# An antibody Fv against a DUF4279 domain-containing protein

The surface covered by this antibody, on a DUF4279 domain-containing protein from Archangiaceae, was made largely of strands and loops, with hydrophobic side chains lying among charged ones. All structures and binding effects described here were computed, and none was measured.

Target sequence: MNRRFLYCVLQGPAFSPALAAERTGLVLVDANEPGDVPPSGRYAGKALAEGSALLVLLDDDLIPGGSVLEPLRELKSALPSLRALGATQVTLSLVVAWTGDCHFSLSPGELAEIAALGLPLEVSCHPAAT

Starting Fv: VH: EVQLVQSGAEVKKPGASVKVSCKASGYTFTKHIIHWVRQAPGQGLEWIGGIYPGNGFAKYRQKFQGRVTMTADTSTSTVYMELSSLRSEDTAVYYCARDLVYKTLRKIIFYLDVWGQGTLVTVSS VL: DVQVTQSPSSLSASVGDRVTITCRSSQSPLFLYRRNNPSWYLHKPGKAPQLLIYEASTRASGVPDRFSGSGSGTDFTLTISSLQPEDFATYYCMQLHDGVFTFGQGTKVEIK

Backbone model:
């Protein structure tokens, strides 16, 4: 059974996820502050040029078969605040973990809500881990 | 009031199957995941899996994959857990429990708020 | 594979004692999103488990205020500020990771 994950990537040179979470009440994860020096990974030992965070809209592992419509509307209402807080790059990412084939559909209403955000949508399909 | 009422105790031989029922009432059955948790004698609680009655999607702990099947009957508001190829270590009290899952962009809540009374399954050689 | 480890596995305490139980998870990333919001359960023999704390620190309805939860990240605690005779039971934390619920091994609280 295919599992869907929809999240919003927030980035900016002045974007502080800690401040944004405090001001907006949004649950932000995988967060980095501008100037953070990561202990490991690609940028280990180097100050990050940008702050970044993820905002999770849909997670089929948490709530199987959930609708994207309400999270998309919530994001739409939060976007102006996030941009004012320095999120200058904002991207939607749809990840589909598939078994058999990568198949998903978006209703006309879902497509309309995504389009109204004015954000790039990236789609990734990968085989489901066991 | 929200209630989960389970079927009665079962005694089975090794290699057999058991099917335990969990009848839900007092809430919208198709809106909440029902989980199954067991406790073997002298052991802790062990999550087996869960089913979303709204679409029949079920997820199982890897240890039980291939031996467990969960189904839901929306006409009777009842969930079933069937465990096959029984062994003596499957002797346990089996509980169903309702997941209260609520997620917005500002809040993520998940916990098991209402539990069934438990069903003792004894597998004797 | 996520493992949830409680400490201690058992303890003996007197009525009126302050009791602290810890819950620690390992992490195994699958997707970019992980949120660790443990819940705590009380379990007495012959009875169904009972929810005490959810969302790490929120008491369930009817749970006395001597029970409190705290923590963040991978480390969480349940505190009983003044142990009462009815509190002798086994306590479990539970966490969600990648759609899988995992209970800690349990902490048995015995009277002494």
């Amino acid at each position: 059974m295919n599992r869907r994950f929809l999240y919003c990537v927030l980035q900016g040179p002045a974007f502080s996820p800690a401040l944004a979470a405090e001001r907006t009440g949004l649950v932000l994860v995988d967060a980095n502050e501008p100037g953070d020096v990561p202990p490991s990974g690609r940028y280990a030992g180097k100050a990050l040029a940008e702050g970044s965070a993820l905002l999770v809209l849909l997670d089929d592992d948490l709530i199987p078969g959930g609708s994207v419509l309400e999270p998309l509307r919530e994001l739409k209402s939060a976007l102006p605040s996030l941009r004012a807080l320095g999120a200058t790059q904002v991207t939607l990412s749809l990840v589909v973990a598939w078994t058999g084939d990568c198949h998903f559909s978006l209703s006309p209403g879902e497509l309309a809500e995504i389009a109204a955000l004015g954000l790039p949508l990236e789609v990734s399909c990968h085989p489901a881990a066991t | 009031e929200v209630q989960l009422v389970q079927s009665g105790a079962e005694v089975k031989k090794p290699g057999a199957s058991v099917k335990v029922s969990c009848k839900a009432s007092g809430y919208t059955f198709t809106k909440h995941i029902i989980h199954w948790v067991r406790q073997a004698p002298g052991q802790g609680l062990e999550w087996i899996g869960g089913i979303y009655p709204g679409n029949g999607f079920a997820k199982y702990r890897q240890k039980f994959q291939g031996r467990v099947t969960m189904t839901a009957d929306t006409s009777t508001s009842t969930v079933y857990m069937e465990l096959s190829s029984l062994r003596s270590e499957d002797t346990a009290v089996y509980y169903c429990a309702r997941d209260l899952v609520y997620k917005t962009l500002r809040k993520i809540i998940f916990y098991l708020d209402v539990w069934g009374q438990g069903t003792l399954v004894t597998v004797s050689s | 594979d996520v493992q949830v480890t409680q400490s201690p596995s058992s303890l003996s305490a007197s009525v009126g004692d302050r009791v602290t139980i810890t819950c620690r998870s390992s992490q195994s990333p699958l997707f970019l999103y992980r949120r660790n919001n443990p819940s705590w359960y009380l379990h007495k023999p012959g009875k169904a488990p009972q929810l005490l704390i959810y969302e790490a620190s929120t008491r369930a309805s009817g749970v006395p205020d001597r029970f409190s939860g705290s923590g963040s990240g991978t480390d969480f605690t349940l505190t009983i500020s003044s142990l009462q005779p009815e509190d002798f039971a086994t306590y479990y934390c539970m966490q969600l990771h990648d759609g899988v619920f995992t209970f800690g091994q349990g902490t048995k609280v015995e009277i002494k």

Residues are numbered sequentially along each chain. In the starting design, the first baseline, the heavy chain covered target T24–V27 and D61–P64, while light-chain CDR-L1 met target V27, V29 and V56. Each variant was built on the baseline, the best design so far, and compared with it.

## Light-chain L30->N and F101->W

Together, light-chain L30->N in CDR-L1 and F101->W in CDR-L3 were predicted to boost binding greatly, and both were kept. Neither old residue had a steady contact, and of the new ones only N30 grazed the target, at D61. Elsewhere, heavy-chain Y52 gained packing on target I63, and heavy-chain N55 a hydrogen bond to the target P64 backbone. The benefit may have been indirect and could not be assigned to either replacement.

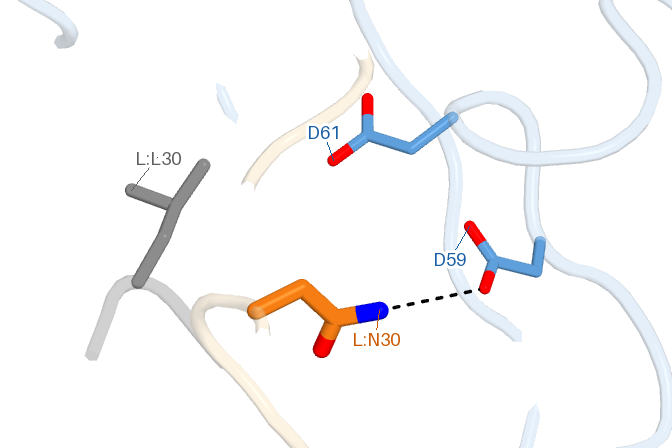
Light-chain L30->N near target D59 and D61, with the old binder laid onto the new pose (old side chain gray, new orange, target blue). Here and below, any dashes link polar atoms that lie close in one sampled model; the text follows the consensus of the predictions, so the two can differ.

## Heavy-chain Y52->R and light-chain L32->S

Predicted affinity fell with heavy-chain Y52->R in CDR-H2 and light-chain L32->S in CDR-L1. The pose shifted, and arginine met target P64 and G65 in place of I63. Serine gave up leucine's packing on target F5 and Y7. Either loss of hydrophobic contact could have been responsible.

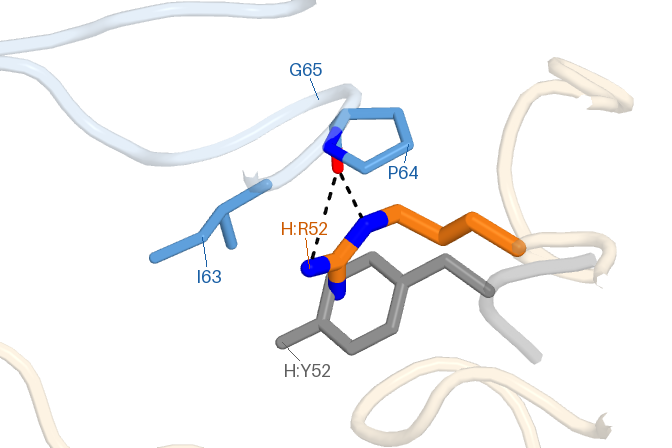
Heavy-chain Y52->R beside target I63, P64 and G65.

## Light-chain L32->W

Light-chain L32->W left predicted affinity about level, and leucine stayed. Tryptophan still lay against target F5 and also reached V95, A97 and H126. There seemed to be room for a larger hydrophobic group, but no reward for it.

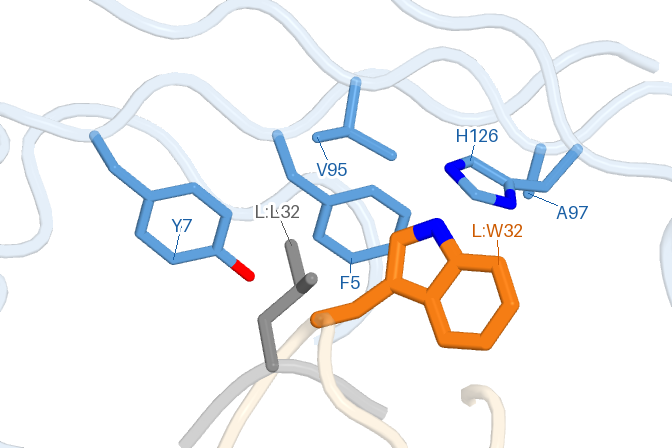
Light-chain L32->W among target F5, Y7, V95, A97 and H126.

## Heavy-chain D99->L and R106->Y

The variant with heavy-chain D99->L and R106->Y, both in CDR-H3, was expected to be a stronger binder and became the baseline. Position 99 had no steady target contact before or after. Arginine had hydrogen-bonded to the target T24 backbone and rested on G25 and L26, whereas tyrosine only brushed target D30. The pose shifted, bringing heavy-chain L105 against target A18. This reseating may have mattered more than either new side chain's own contacts.

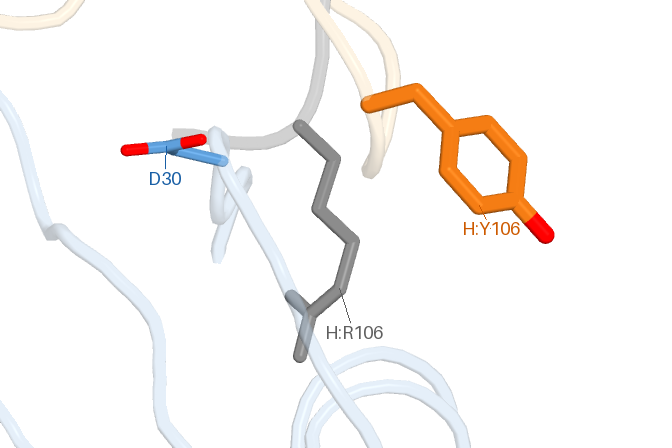
Heavy-chain R106->Y near target D30, with the old binder laid onto the new pose.

## Heavy-chain I108->V

Heavy-chain I108->V in CDR-H3 made little difference to predicted binding and was not kept. Both side chains sat against target V29, so isoleucine's extra carbon appeared dispensable.

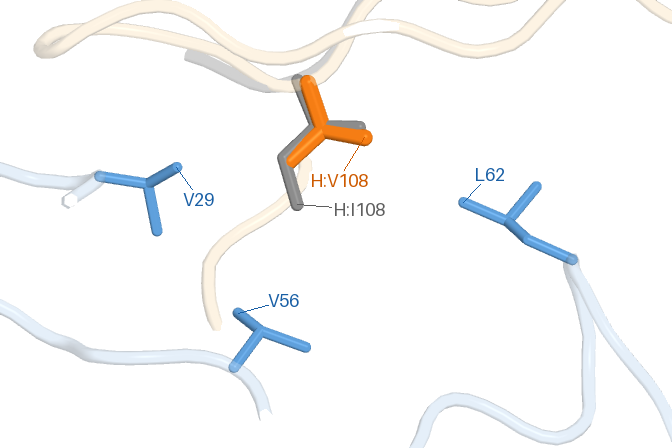
Heavy-chain I108->V with target V29, V56 and L62.

## Light-chain W101->H

Light-chain W101->H was predicted to diminish binding sharply. By now the tryptophan rested on target L62, while histidine found no lasting contact. Packing on target V29 and V95 was lost elsewhere too. The smaller, more polar ring probably could not cover the target leucine.

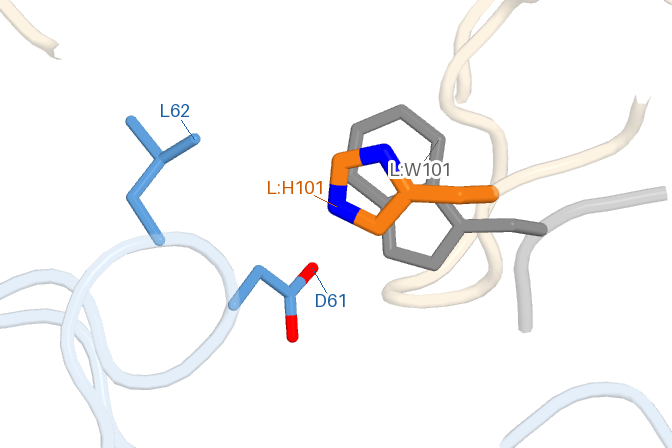
Light-chain W101->H beside target D61 and L62.

## Heavy-chain N55->S and Y106->R

With heavy-chain N55->S in CDR-H2 and the reversion Y106->R, predicted affinity fell steeply. The shorter serine lost asparagine's hydrogen bonds to the backbone of target P64 and G65. Arginine regained its contacts with target T24–L26, and the pose shifted. The cost could have come from either replacement or both.

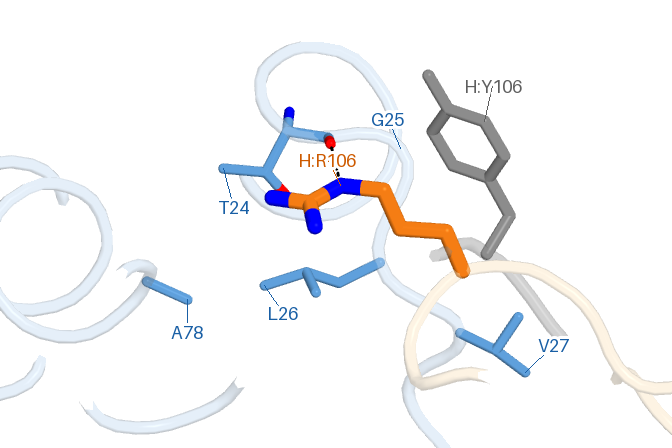
Heavy-chain Y106->R near target T24–V27, with the old binder laid onto the new pose.

## Light-chain F31->N

A weaker binder was expected from light-chain F31->N in CDR-L1. Phenylalanine had packed against target F5, which asparagine scarcely reached. A new salt bridge from light-chain D98 to target R3 apparently did not make up for the aromatic contact.

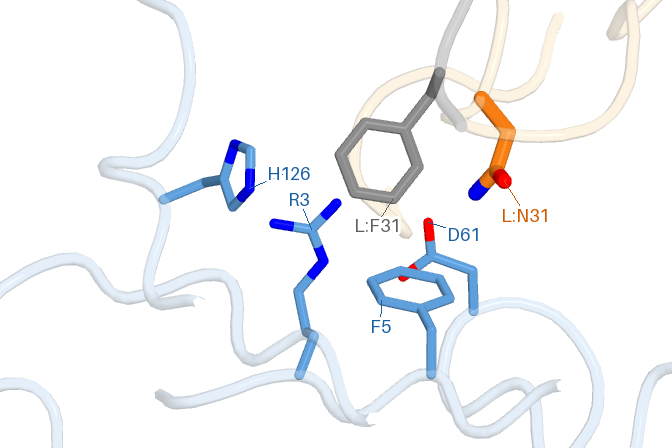
Light-chain F31->N with target R3, F5 and D61.

## Heavy-chain F110->W

Predicted affinity was essentially unchanged by heavy-chain F110->W in CDR-H3, so phenylalanine remained. Either ring covered target L62, and the larger one added no new partner.

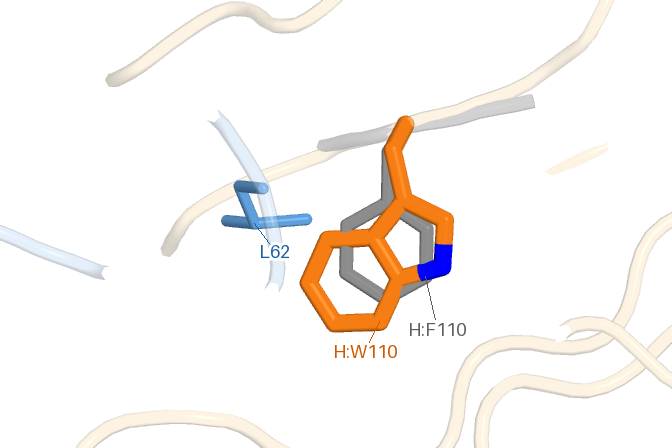
Heavy-chain F110->W beside target L62.

## Light-chain F31->Y and R34->G

Light-chain F31->Y and R34->G, both in CDR-L1, were predicted to diminish binding greatly. The ring at position 31 moved from target F5 to A97 and H126, and glycine removed arginine's salt bridges with target D59 and D61. Losing that charge pairing was a plausible cause, although R34->G was not tested alone.

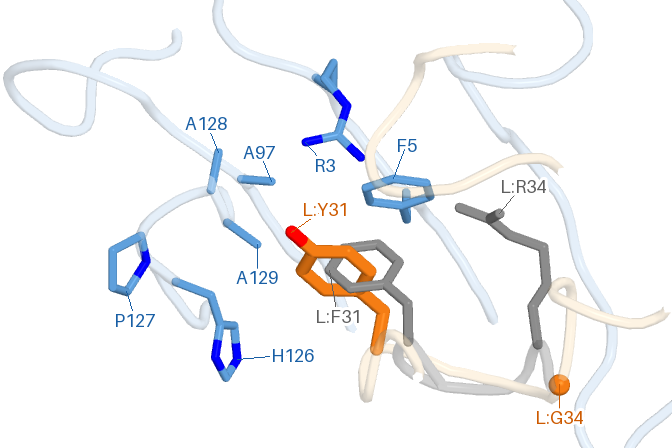
Light-chain F31->Y and R34->G with target R3, F5, A97 and H126.

## Heavy-chain T104->R

Heavy-chain T104->R in CDR-H3 lowered predicted affinity. Threonine had only skimmed target L28 and V29, and arginine did no more at target V27, so direct contacts explained little. The neighbouring heavy-chain L105 lost target A18, hinting at a disturbed loop.

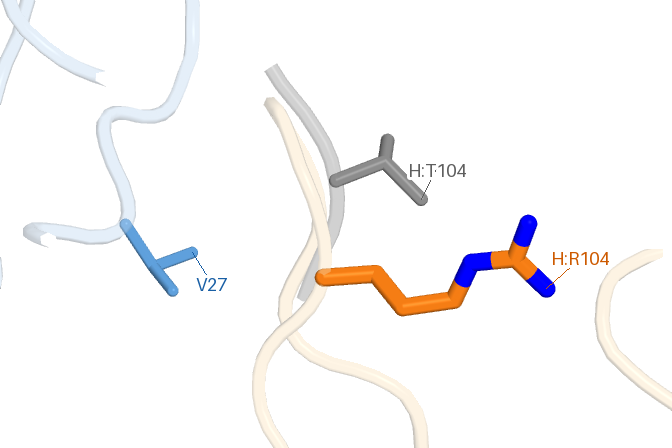
Heavy-chain T104->R near target V27.

## Light-chain Y33->L

Light-chain Y33->L in CDR-L1 was expected to give a much weaker binder. Tyrosine had packed against target Y7, L54 and V56 while hydrogen-bonding to D59. Leucine kept only the first two contacts, suggesting that hydrophobicity alone was insufficient here.

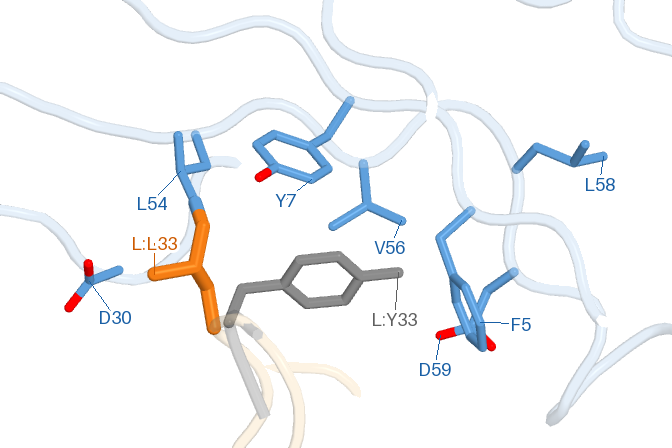
Light-chain Y33->L among target Y7, L54, V56 and D59.

## Light-chain Y33->Q

Predicted affinity dropped far below the baseline with light-chain Y33->Q. Glutamine lost all of tyrosine's partners and made only glancing contact with target R3, F5 and D61. Although able to form hydrogen bonds, it presumably lacked the broad nonpolar face this patch needed.

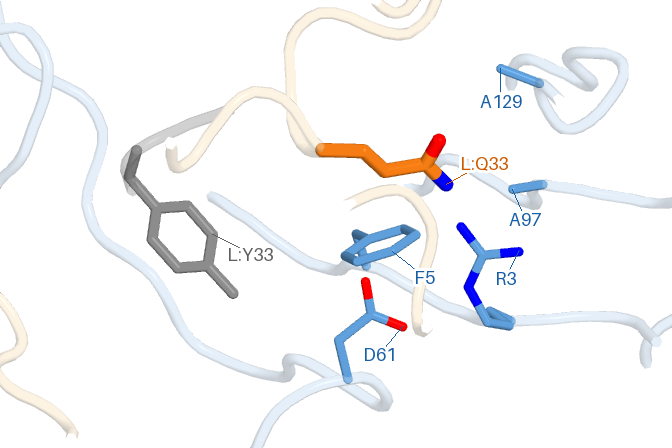
Light-chain Y33->Q near target R3, F5 and D61, with the old binder laid onto the new pose.

## Light-chain Y33->R

Light-chain Y33->R was predicted to diminish binding. Arginine lost target Y7, V56 and D59, but retained L54 and formed a salt bridge with target D30. That partial compensation may explain why it cost less than leucine or glutamine.

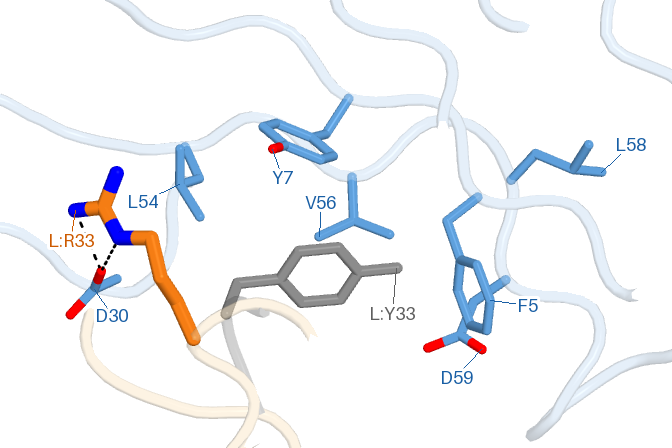
Light-chain Y33->R among target Y7, D30, L54 and D59.

## Heavy-chain I33->V

Predicted affinity rose with heavy-chain I33->V in CDR-H1, which entered the baseline. Isoleucine had lain against target P64, whereas valine lay against I63. The smaller branched side chain may have fitted this target loop more comfortably.

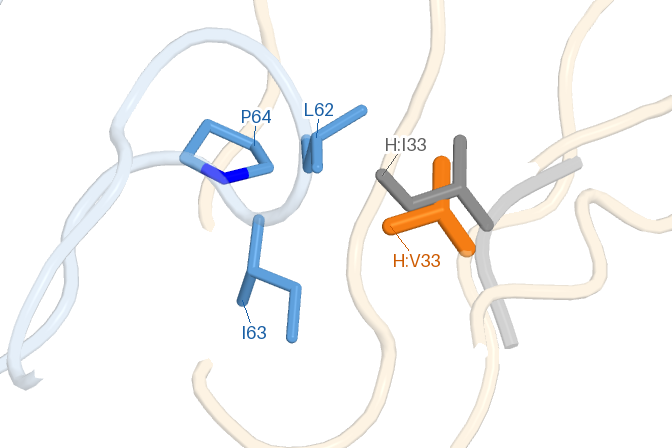
Heavy-chain I33->V beside target L62, I63 and P64.

## Light-chain L32->R and L96->R

Combining light-chain L32->R in CDR-L1 with L96->R in CDR-L3 was expected to yield a far weaker binder. Position 32 left target F5 and V95 for L54, while position 96 went from a faint touch to packing on target L62. Heavy-chain V33 also lost target I63. Placing charges against hydrophobic surface was probably unfavorable, but the two effects were not separated.

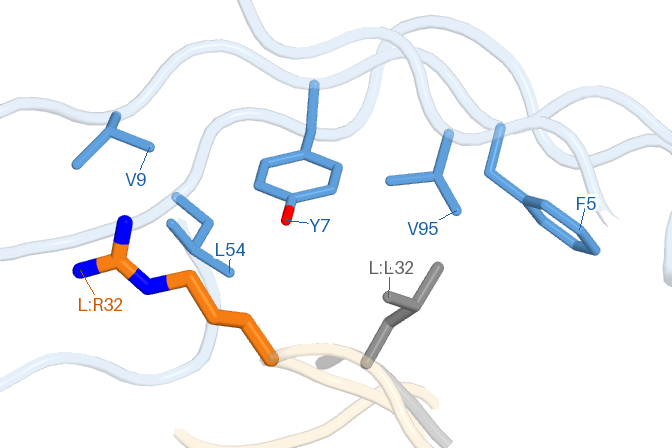
Light-chain L32->R among target F5, Y7, L54 and V95.

## The final design

The best design carried light-chain L30->N and F101->W with heavy-chain I33->V, D99->L and R106->Y. It was expected to be a far stronger binder than the starting Fv, and its interface was modelled with confidence.

Final Fv: VH: EVQLVQSGAEVKKPGASVKVSCKASGYTFTKHVIHWVRQAPGQGLEWIGGIYPGNGFAKYRQKFQGRVTMTADTSTSTVYMELSSLRSEDTAVYYCARLLVYKTLYKIIFYLDVWGQGTLVTVSS VL: DVQVTQSPSSLSASVGDRVTITCRSSQSPNFLYRRNNPSWYLHKPGKAPQLLIYEASTRASGVPDRFSGSGSGTDFTLTISSLQPEDFATYYCMQLHDGVWTFGQGTKVEIK

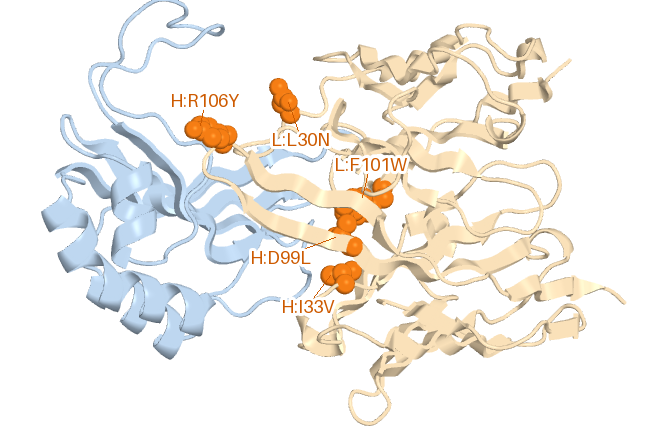
The final complex, with the target pale blue, the binder pale orange and side chains that differ from the start as orange spheres.

## What this target wants from a binder

On the target strands, the predictions favored aromatic and hydrophobic CDR-L1 side chains. The clearest case was light-chain Y33, which combined packing on target Y7, L54 and V56 with a hydrogen bond to D59. Light-chain F31 and a leucine or tryptophan at position 32 covered target F5. Light-chain R34 paired with target D59 and D61, though its value was inferred from a double replacement.

Around target L62–G65, the predictions favored large rings at light-chain 101 and heavy-chain 110, and a compact valine at heavy-chain 33. Heavy-chain Y52 added packing and N55 backbone hydrogen bonds, while heavy-chain L105 sat by target A18 and A31. None of these three was tested alone.

The changes to avoid, by the same predictions, were removing the ring at light-chain 31 or 33, shrinking light-chain W101 to histidine, and placing arginine at heavy-chain 104. Polar or charged residues at light-chain 32 also looked unfavorable, on the evidence of paired replacements only.